Minibinder design against a Bacteroidales glycosyltransferase protein

The site posed a mixed chemical problem: a strand bearing aromatic side chains, bordered by loops with both charged and oily residues. A binder had to cover nonpolar surface without leaving polar groups buried and unpaired. The target was a glycosyltransferase sugar-binding region containing DXD motif-containing protein from Bacteroidales, possibly a single domain of it, and the binder had 90 residues. All structures and binding effects here were predicted, not measured.

Target sequence: MYNVMIPKIIHYCWFGGKPLPPKAKKYIESWKKFCPDYEIKEWNESNFDVHCCRYVEEAYNAKKWAFVSDYARFLALYNEGGIYFDTDIEVLKPFDNLLGCGAFFGFGWETLTLPVFGASKALIVIERFYTTMNKEHLFKQMVLMIYLR

Starting binder: VSDEDLRAGLVIVYPKEYVEEKLSSEEGAEEFKKLLEKEVEKFKKEYEKRLPNEDKGKYDKDEAIALQDRAGEAAKDPNNVIFLFHPGKR

Each round mutated the parent, meaning the best binder up to that point.

Round 1. A29V, F43L, I82L and F83M were combined. Binder Ala29 had no stable contact, Phe43 lay against target Trp109, and strand residues Ile82 and Phe83 covered target Cys101, Phe104, Phe105 and Phe107. Relative to the parent, the mutations weakened the predicted association. The replacements kept those partners, and Val29 grazed target Thr132, so the contacts did not explain the loss.

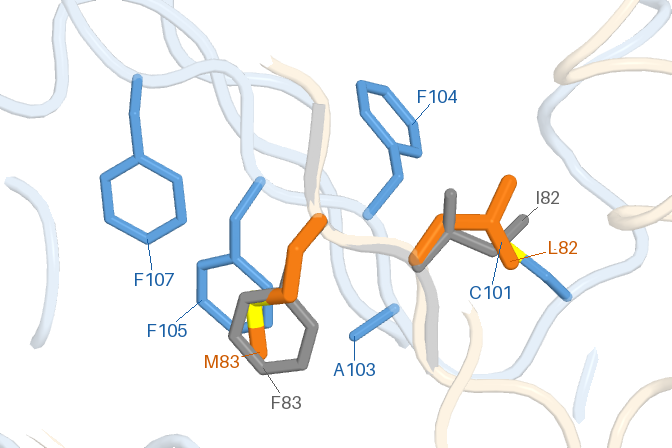
I82L and F83M near target Cys101, Phe104, Phe105 and Phe107, with old side chains gray, new ones orange and target residues blue. In every panel, a dashed line is a polar contact in that particular model; the text goes by what most predictions agree on, which may be fewer bonds.

Round 2. K33V, I65A, V81P and I82P came next. Binder Lys33 grazed target Met145 and Arg149, Ile65 met target Leu92, Val81 met target Phe105, and Ile82 shared backbone hydrogen bonds with target Ala103 and Phe105. The variant was predicted to bind far more weakly than the parent, and it could not be placed reliably. Proline lacks an amide hydrogen, so two in succession plausibly broke the strand pairing, although neither was tested alone.

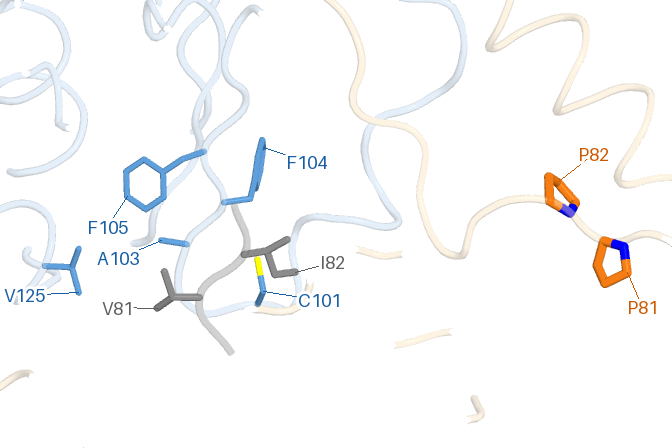
I82P and V81P, laid onto the parent's pose, near target Ala103, Phe104 and Phe105.

Round 3. The mutations were E20Q, Y59P, L84M and K89R. Binder Glu20 touched target Ile124 and Val125, Leu84 paired with the backbone of target Phe105 and Phe107, and loop residues Tyr59 and Lys89 had no stable partners. The set likely favored complex formation, and the variant became the parent. Met84 kept the pairing and reached target Phe104, while Gln20 retained only Ile124, and Pro59 and Arg89 stayed unengaged. Binder Leu23 gained a backbone hydrogen bond to target Arg128, and binder Glu26 no longer sat near the like charge of target Glu136. Added packing or reduced repulsion may have helped, but no single mutation could be credited.

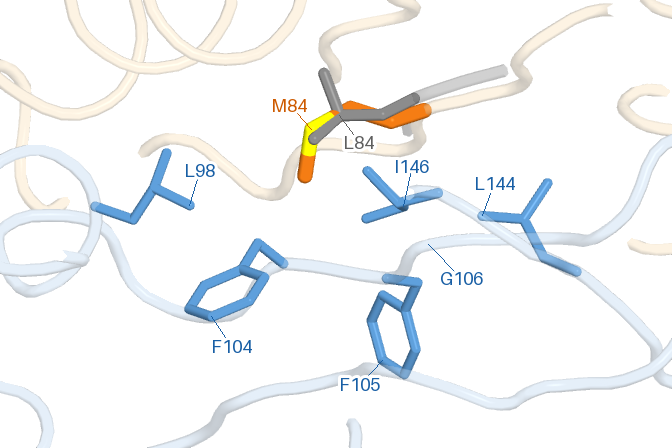
L84M near target Leu98, Phe104, Phe105 and Gly106.

Round 4. E26P, K33V, Q68I and F85I were applied. Binder Glu26 formed a salt bridge with target Lys135, Lys33 was now free, and Phe85 met target Phe107. Gln68, in helix 4, lay against target Lys93, Phe95 and Leu98 and hydrogen-bonded to Asn97 and the Pro94 backbone. The modelled association weakened sharply relative to the parent. In a shifted pose, Ile68 lost both hydrogen bonds and Pro26 lost the bridge. Val33 reached target Phe139, Ile85 added target Trp109, and binder Gly88 gained backbone bonds, but these apparently could not compensate.

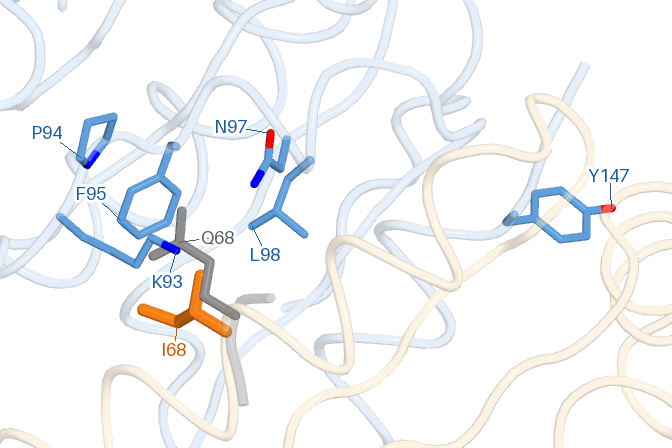
Q68I near target Lys93, Pro94, Phe95, Asn97 and Leu98.

Round 5. V19Y, S25E, K61F and Q68E were tried together. Binder Val19 touched target Val125, Ser25 grazed target Arg128, Lys61 bridged to target Glu90 while lying against Leu92, and Gln68 held its hydrogen bonds. Versus the parent, the variant was expected to bind much more weakly. The pose moved: Tyr19 disengaged, Glu25 still grazed Arg128, Phe61 kept only Leu92, and Glu68 hardly reached the target. Phenylalanine cannot form a salt bridge and glutamate cannot donate a hydrogen bond to a carbonyl, so either change may have mattered.

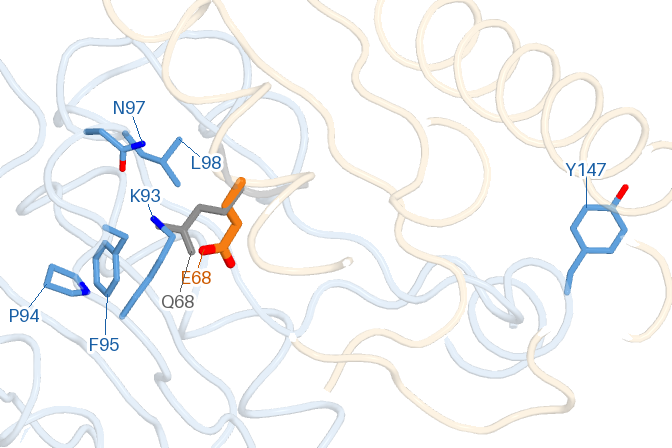
Q68E near target Lys93, Pro94, Asn97 and Leu98.

Round 6. This variant carried E37Q, F43Y, L67F and Q68M. Binder Glu37 and Leu67 lacked stable contacts, Phe43 met target Trp109, and Gln68 bonded to target Pro94 and Asn97. The set likely disfavored complex formation strongly. Tyr43 kept Trp109, Gln37 brushed target Leu112 and Phe67 stayed free. Met68 touched target Phe95 and Leu98 without hydrogen bonds, while binder Lys61 lost its bridge and Ile65 left target Leu92. Nonpolar contact at position 68 seemed insufficient to seat helix 4.

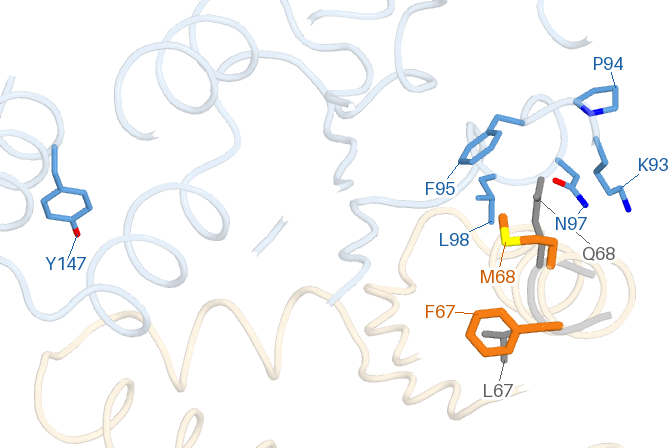
Q68M and L67F near target Pro94, Phe95, Asn97 and Leu98.

Round 7. V81I enlarged a binder strand residue that rested on target Phe105. Relative to the parent, it did not appreciably alter the predicted association. Ile81 added target Gly102 and Ala103 in a shifted pose, and binder Phe85 reached target Leu112. The extra carbon appeared tolerated but unnecessary, and valine stayed.

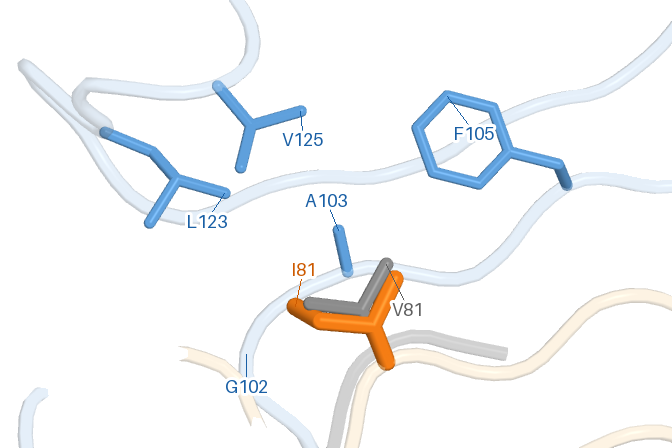
V81I near target Gly102, Ala103 and Phe105.

Round 8. K44R, K61E, L67D and F83Y followed. Binder Lys44 touched target Trp109 and bonded to its backbone, Lys61 bridged to target Glu90, Leu67 was free, and Phe83 met target Phe105 and Phe107. The variant's computed binding was far weaker than the parent's. Arg44 lost the hydrogen bond, Tyr83 kept its partners, and Glu61 and Asp67 made no lasting contact. The pose shifted, and binder Ile65 and Gln68 lost packing. Repulsion between Glu61 and target Glu90 was one plausible contributor.

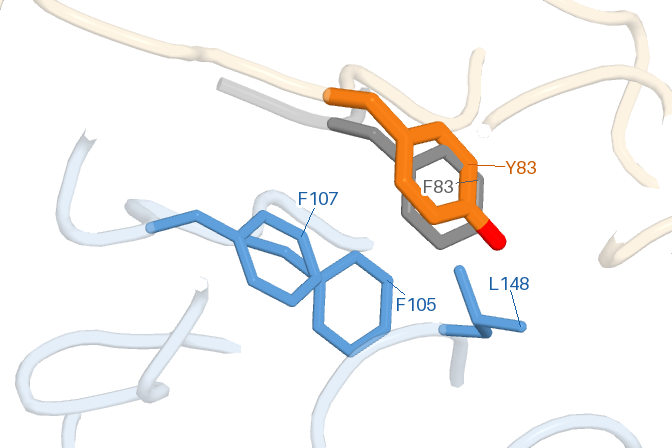
F83Y near target Phe105, Phe107 and Leu148.

Round 9. E26P alone replaced the helix 3 glutamate that bridged to target Lys135. It likely left complex formation about unaffected and was not kept. The bridge disappeared, as did binder Leu23's contacts with target Val125 and Arg128, while binder Lys33 reached target Tyr147. The bridge thus looked dispensable, suggesting that the loss in round 4 involved the other mutations.

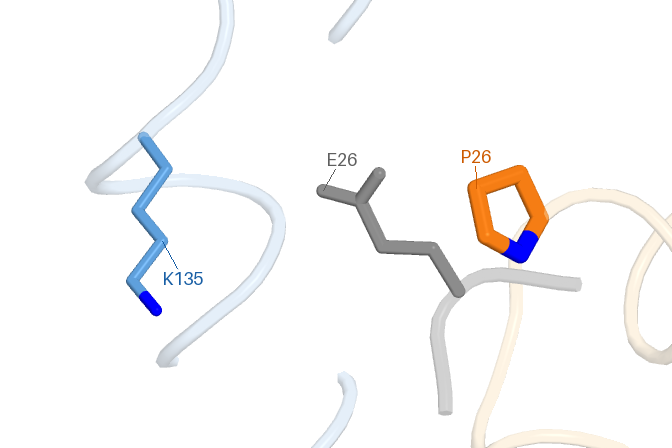
E26P near target Lys135.

Round 10. F83M alone replaced the binder ring lying against target Phe105 and Phe107. The predicted association was essentially unaltered, and the parent stayed. Met83 touched both rings, so a flexible nonpolar chain apparently sufficed, and this mutation alone probably did not account for round 1.

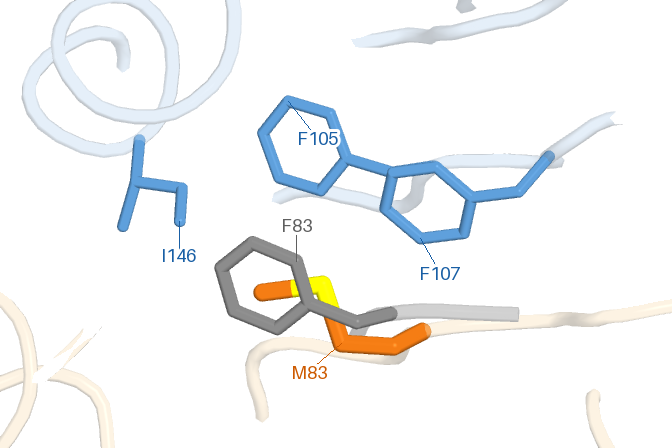
F83M near target Phe105, Phe107 and Ile146.

Round 11. S25H changed a binder loop residue that grazed target Arg128. Variant and parent were predicted to bind about equally, so serine remained. His25 also only brushed Arg128, as might be expected at the rim of an interface.

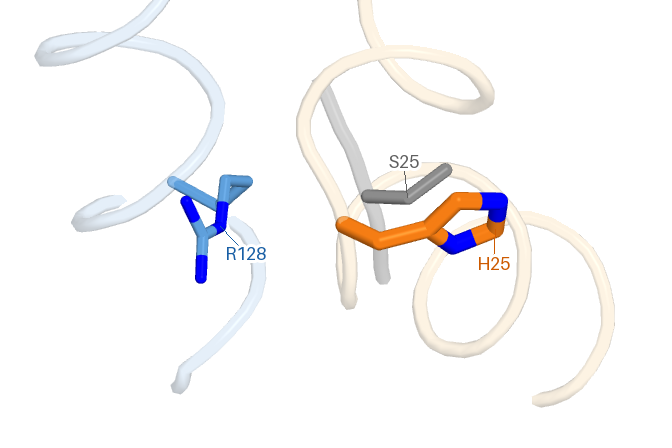
S25H near target Arg128.

Round 12. K16R, D69N, P87L and R90S were combined. Binder Lys16 grazed target Asn3 and Leu123, Pro87 met target Trp109, and Asp69 and Arg90 bridged to target Lys93 and Asp88, respectively. The set likely had little effect on complex formation and was dropped. Arg16 lay against target Tyr2 and bonded to its backbone, Asn69 hydrogen-bonded to Lys93, Leu87 kept Trp109, and Ser90 only skimmed Asp88 and Ile89. Either the bridges mattered little or the new bonds offset their loss.

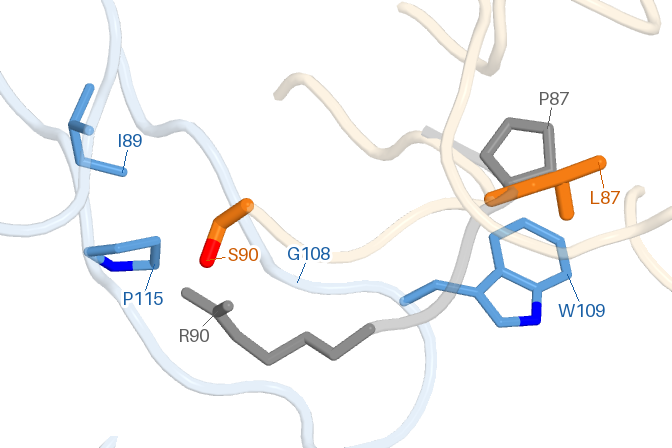
R90S and P87L, with the parent laid onto the new pose, near target Ile89, Gly108, Trp109 and Pro115.

Round 13. H86V changed a residue at the end of the binder's pairing strand, where histidine only grazed target Phe107 and Trp109. Relative to the parent, it strengthened the predicted association and was carried forward. Val86 formed backbone hydrogen bonds with both residues. Valine's beta-branched side chain favors an extended backbone, which probably let the strand pairing run further.

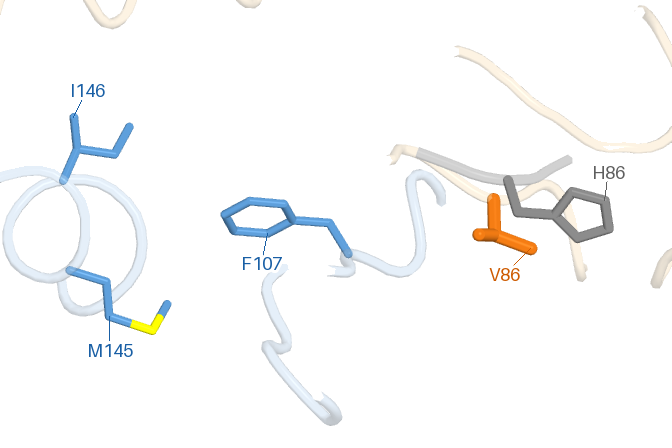
H86V near target Phe107, Met145 and Ile146.

Round 14. The mutations were F32Y, K61R, A71N and R89A. Binder Phe32 was free, Lys61 engaged target Glu90 and Leu92, Ala71 grazed target Leu98, and Arg89 brushed target Trp109 and Glu110. The variant was modelled to bind far more weakly than the parent. The pose shifted, Tyr32, Arg61 and Asn71 had no stable partners, and binder Ile65 and Gln68 lost contacts. Ala89 gained a backbone bond to target Trp109, and binder Glu63 bridged to target Lys23. Displacement of helix 4 probably outweighed these gains, even with a positive charge retained at position 61.

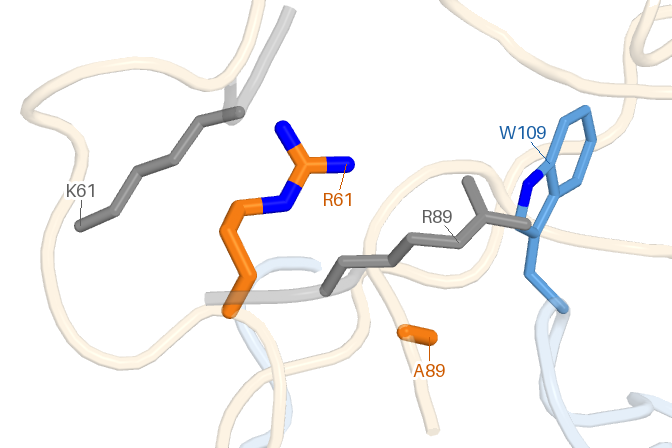
R89A and K61R, with the parent laid onto the new pose and target Trp109 shown.

Round 15. A71M enlarged the helix 4 alanine that grazed target Leu98. It likely disfavored complex formation. Met71 settled against target Leu98 and Phe104, while binder Met84 exchanged Phe104 for target Gly106. The two methionines may have competed for the same space.

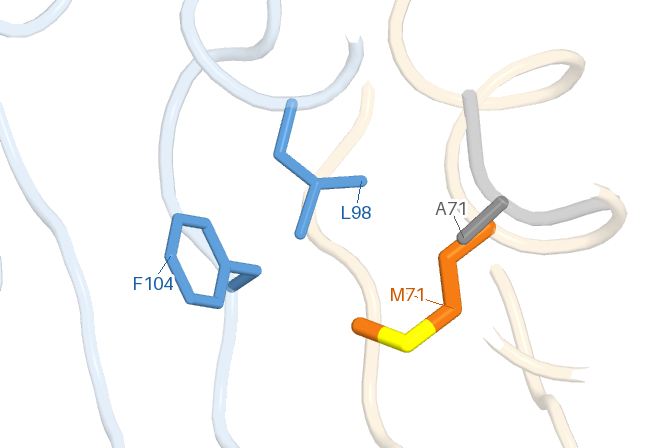
A71M near target Leu98 and Phe104.

Round 16. D62E, I65A, N79D and V86H were applied. Binder Asp62 and Asn79 lacked stable contacts, Ile65 covered target Leu92 and Lys93, and Val86 paired with target Phe107 and Trp109. The computed association weakened relative to the parent. Glu62 and Asp79 remained free, Ala65 only brushed Lys93, and His86 lost the backbone bonds. This agreed with round 13, although lost packing at position 65 may also have contributed.

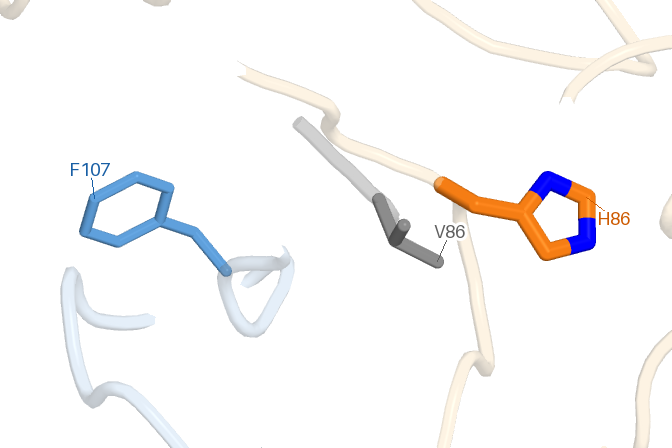
V86H near target Phe107.

Round 17. V81I was tested on the newer parent, whose Val81 touched target Ala103 and Phe105. Variant and parent were expected to bind about the same, and valine stayed. Ile81 added target Gly102, again without evident benefit.

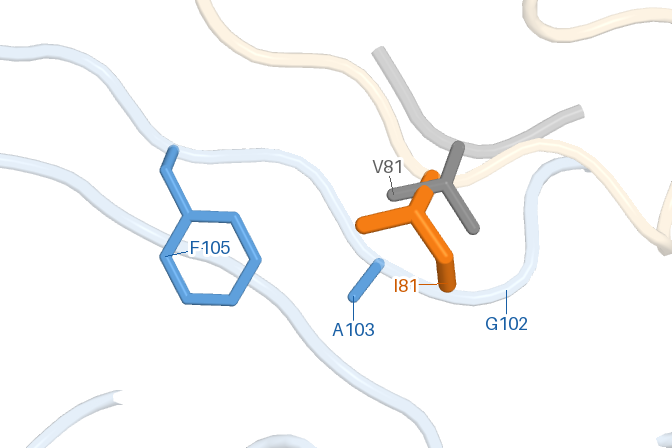
V81I beside target Gly102, Ala103 and Phe105.

Round 18. P78F replaced a binder loop proline that touched target Asn3 and shared a backbone bond with Gly102. It likely disfavored complex formation. Phe78 kept both contacts and added a backbone bond to target Gly100 in a shifted pose. The contacts did not explain the loss; proline's rigidity may have helped position the following strand.

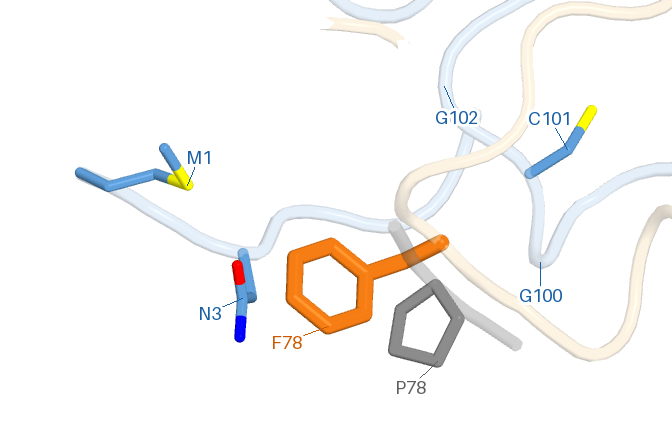
P78F near target Asn3, Gly100, Cys101 and Gly102.

The best design overall came from round 13. It carried E20Q, Y59P, L84M, H86V and K89R, had a confidently modelled interface, and was predicted to bind better than the start.

Final binder: VSDEDLRAGLVIVYPKEYVQEKLSSEEGAEEFKKLLEKEVEKFKKEYEKRLPNEDKGKPDKDEAIALQDRAGEAAKDPNNVIFMFVPGRR

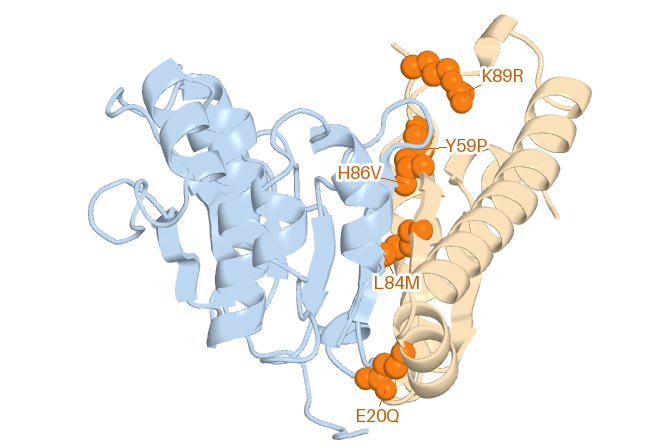
The final complex, with the target pale blue, the binder pale orange and side chains that differ from the start as orange spheres.

The predictions favored a binder strand, residues 80 to 86, paired with the target backbone from Gly102 to Trp109. Its side chains from 81 onward were nonpolar: Ile82 and Met84 against target Phe104, valine or isoleucine at 81, and phenylalanine or methionine at 83. Valine at 86 gave the only gain traced to a single mutation. Binder Phe43, Lys44, Tyr47 and Pro87 gathered around target Trp109.

On helix 4, the predictions favored keeping Lys61 opposite target Glu90, a bulky nonpolar Ile65 against target Leu92, a small residue at 71, and the Gln68 amide bonded to target Pro94 and Asn97. Every variant changing 61 or 68 fared far worse, though always with other mutations present. The changes to avoid were prolines within the strand, histidine at 86, methionine at 71 and phenylalanine in place of Pro78. Added contacts did not by themselves improve predicted binding, least of all when helix 4 lost its polar partners.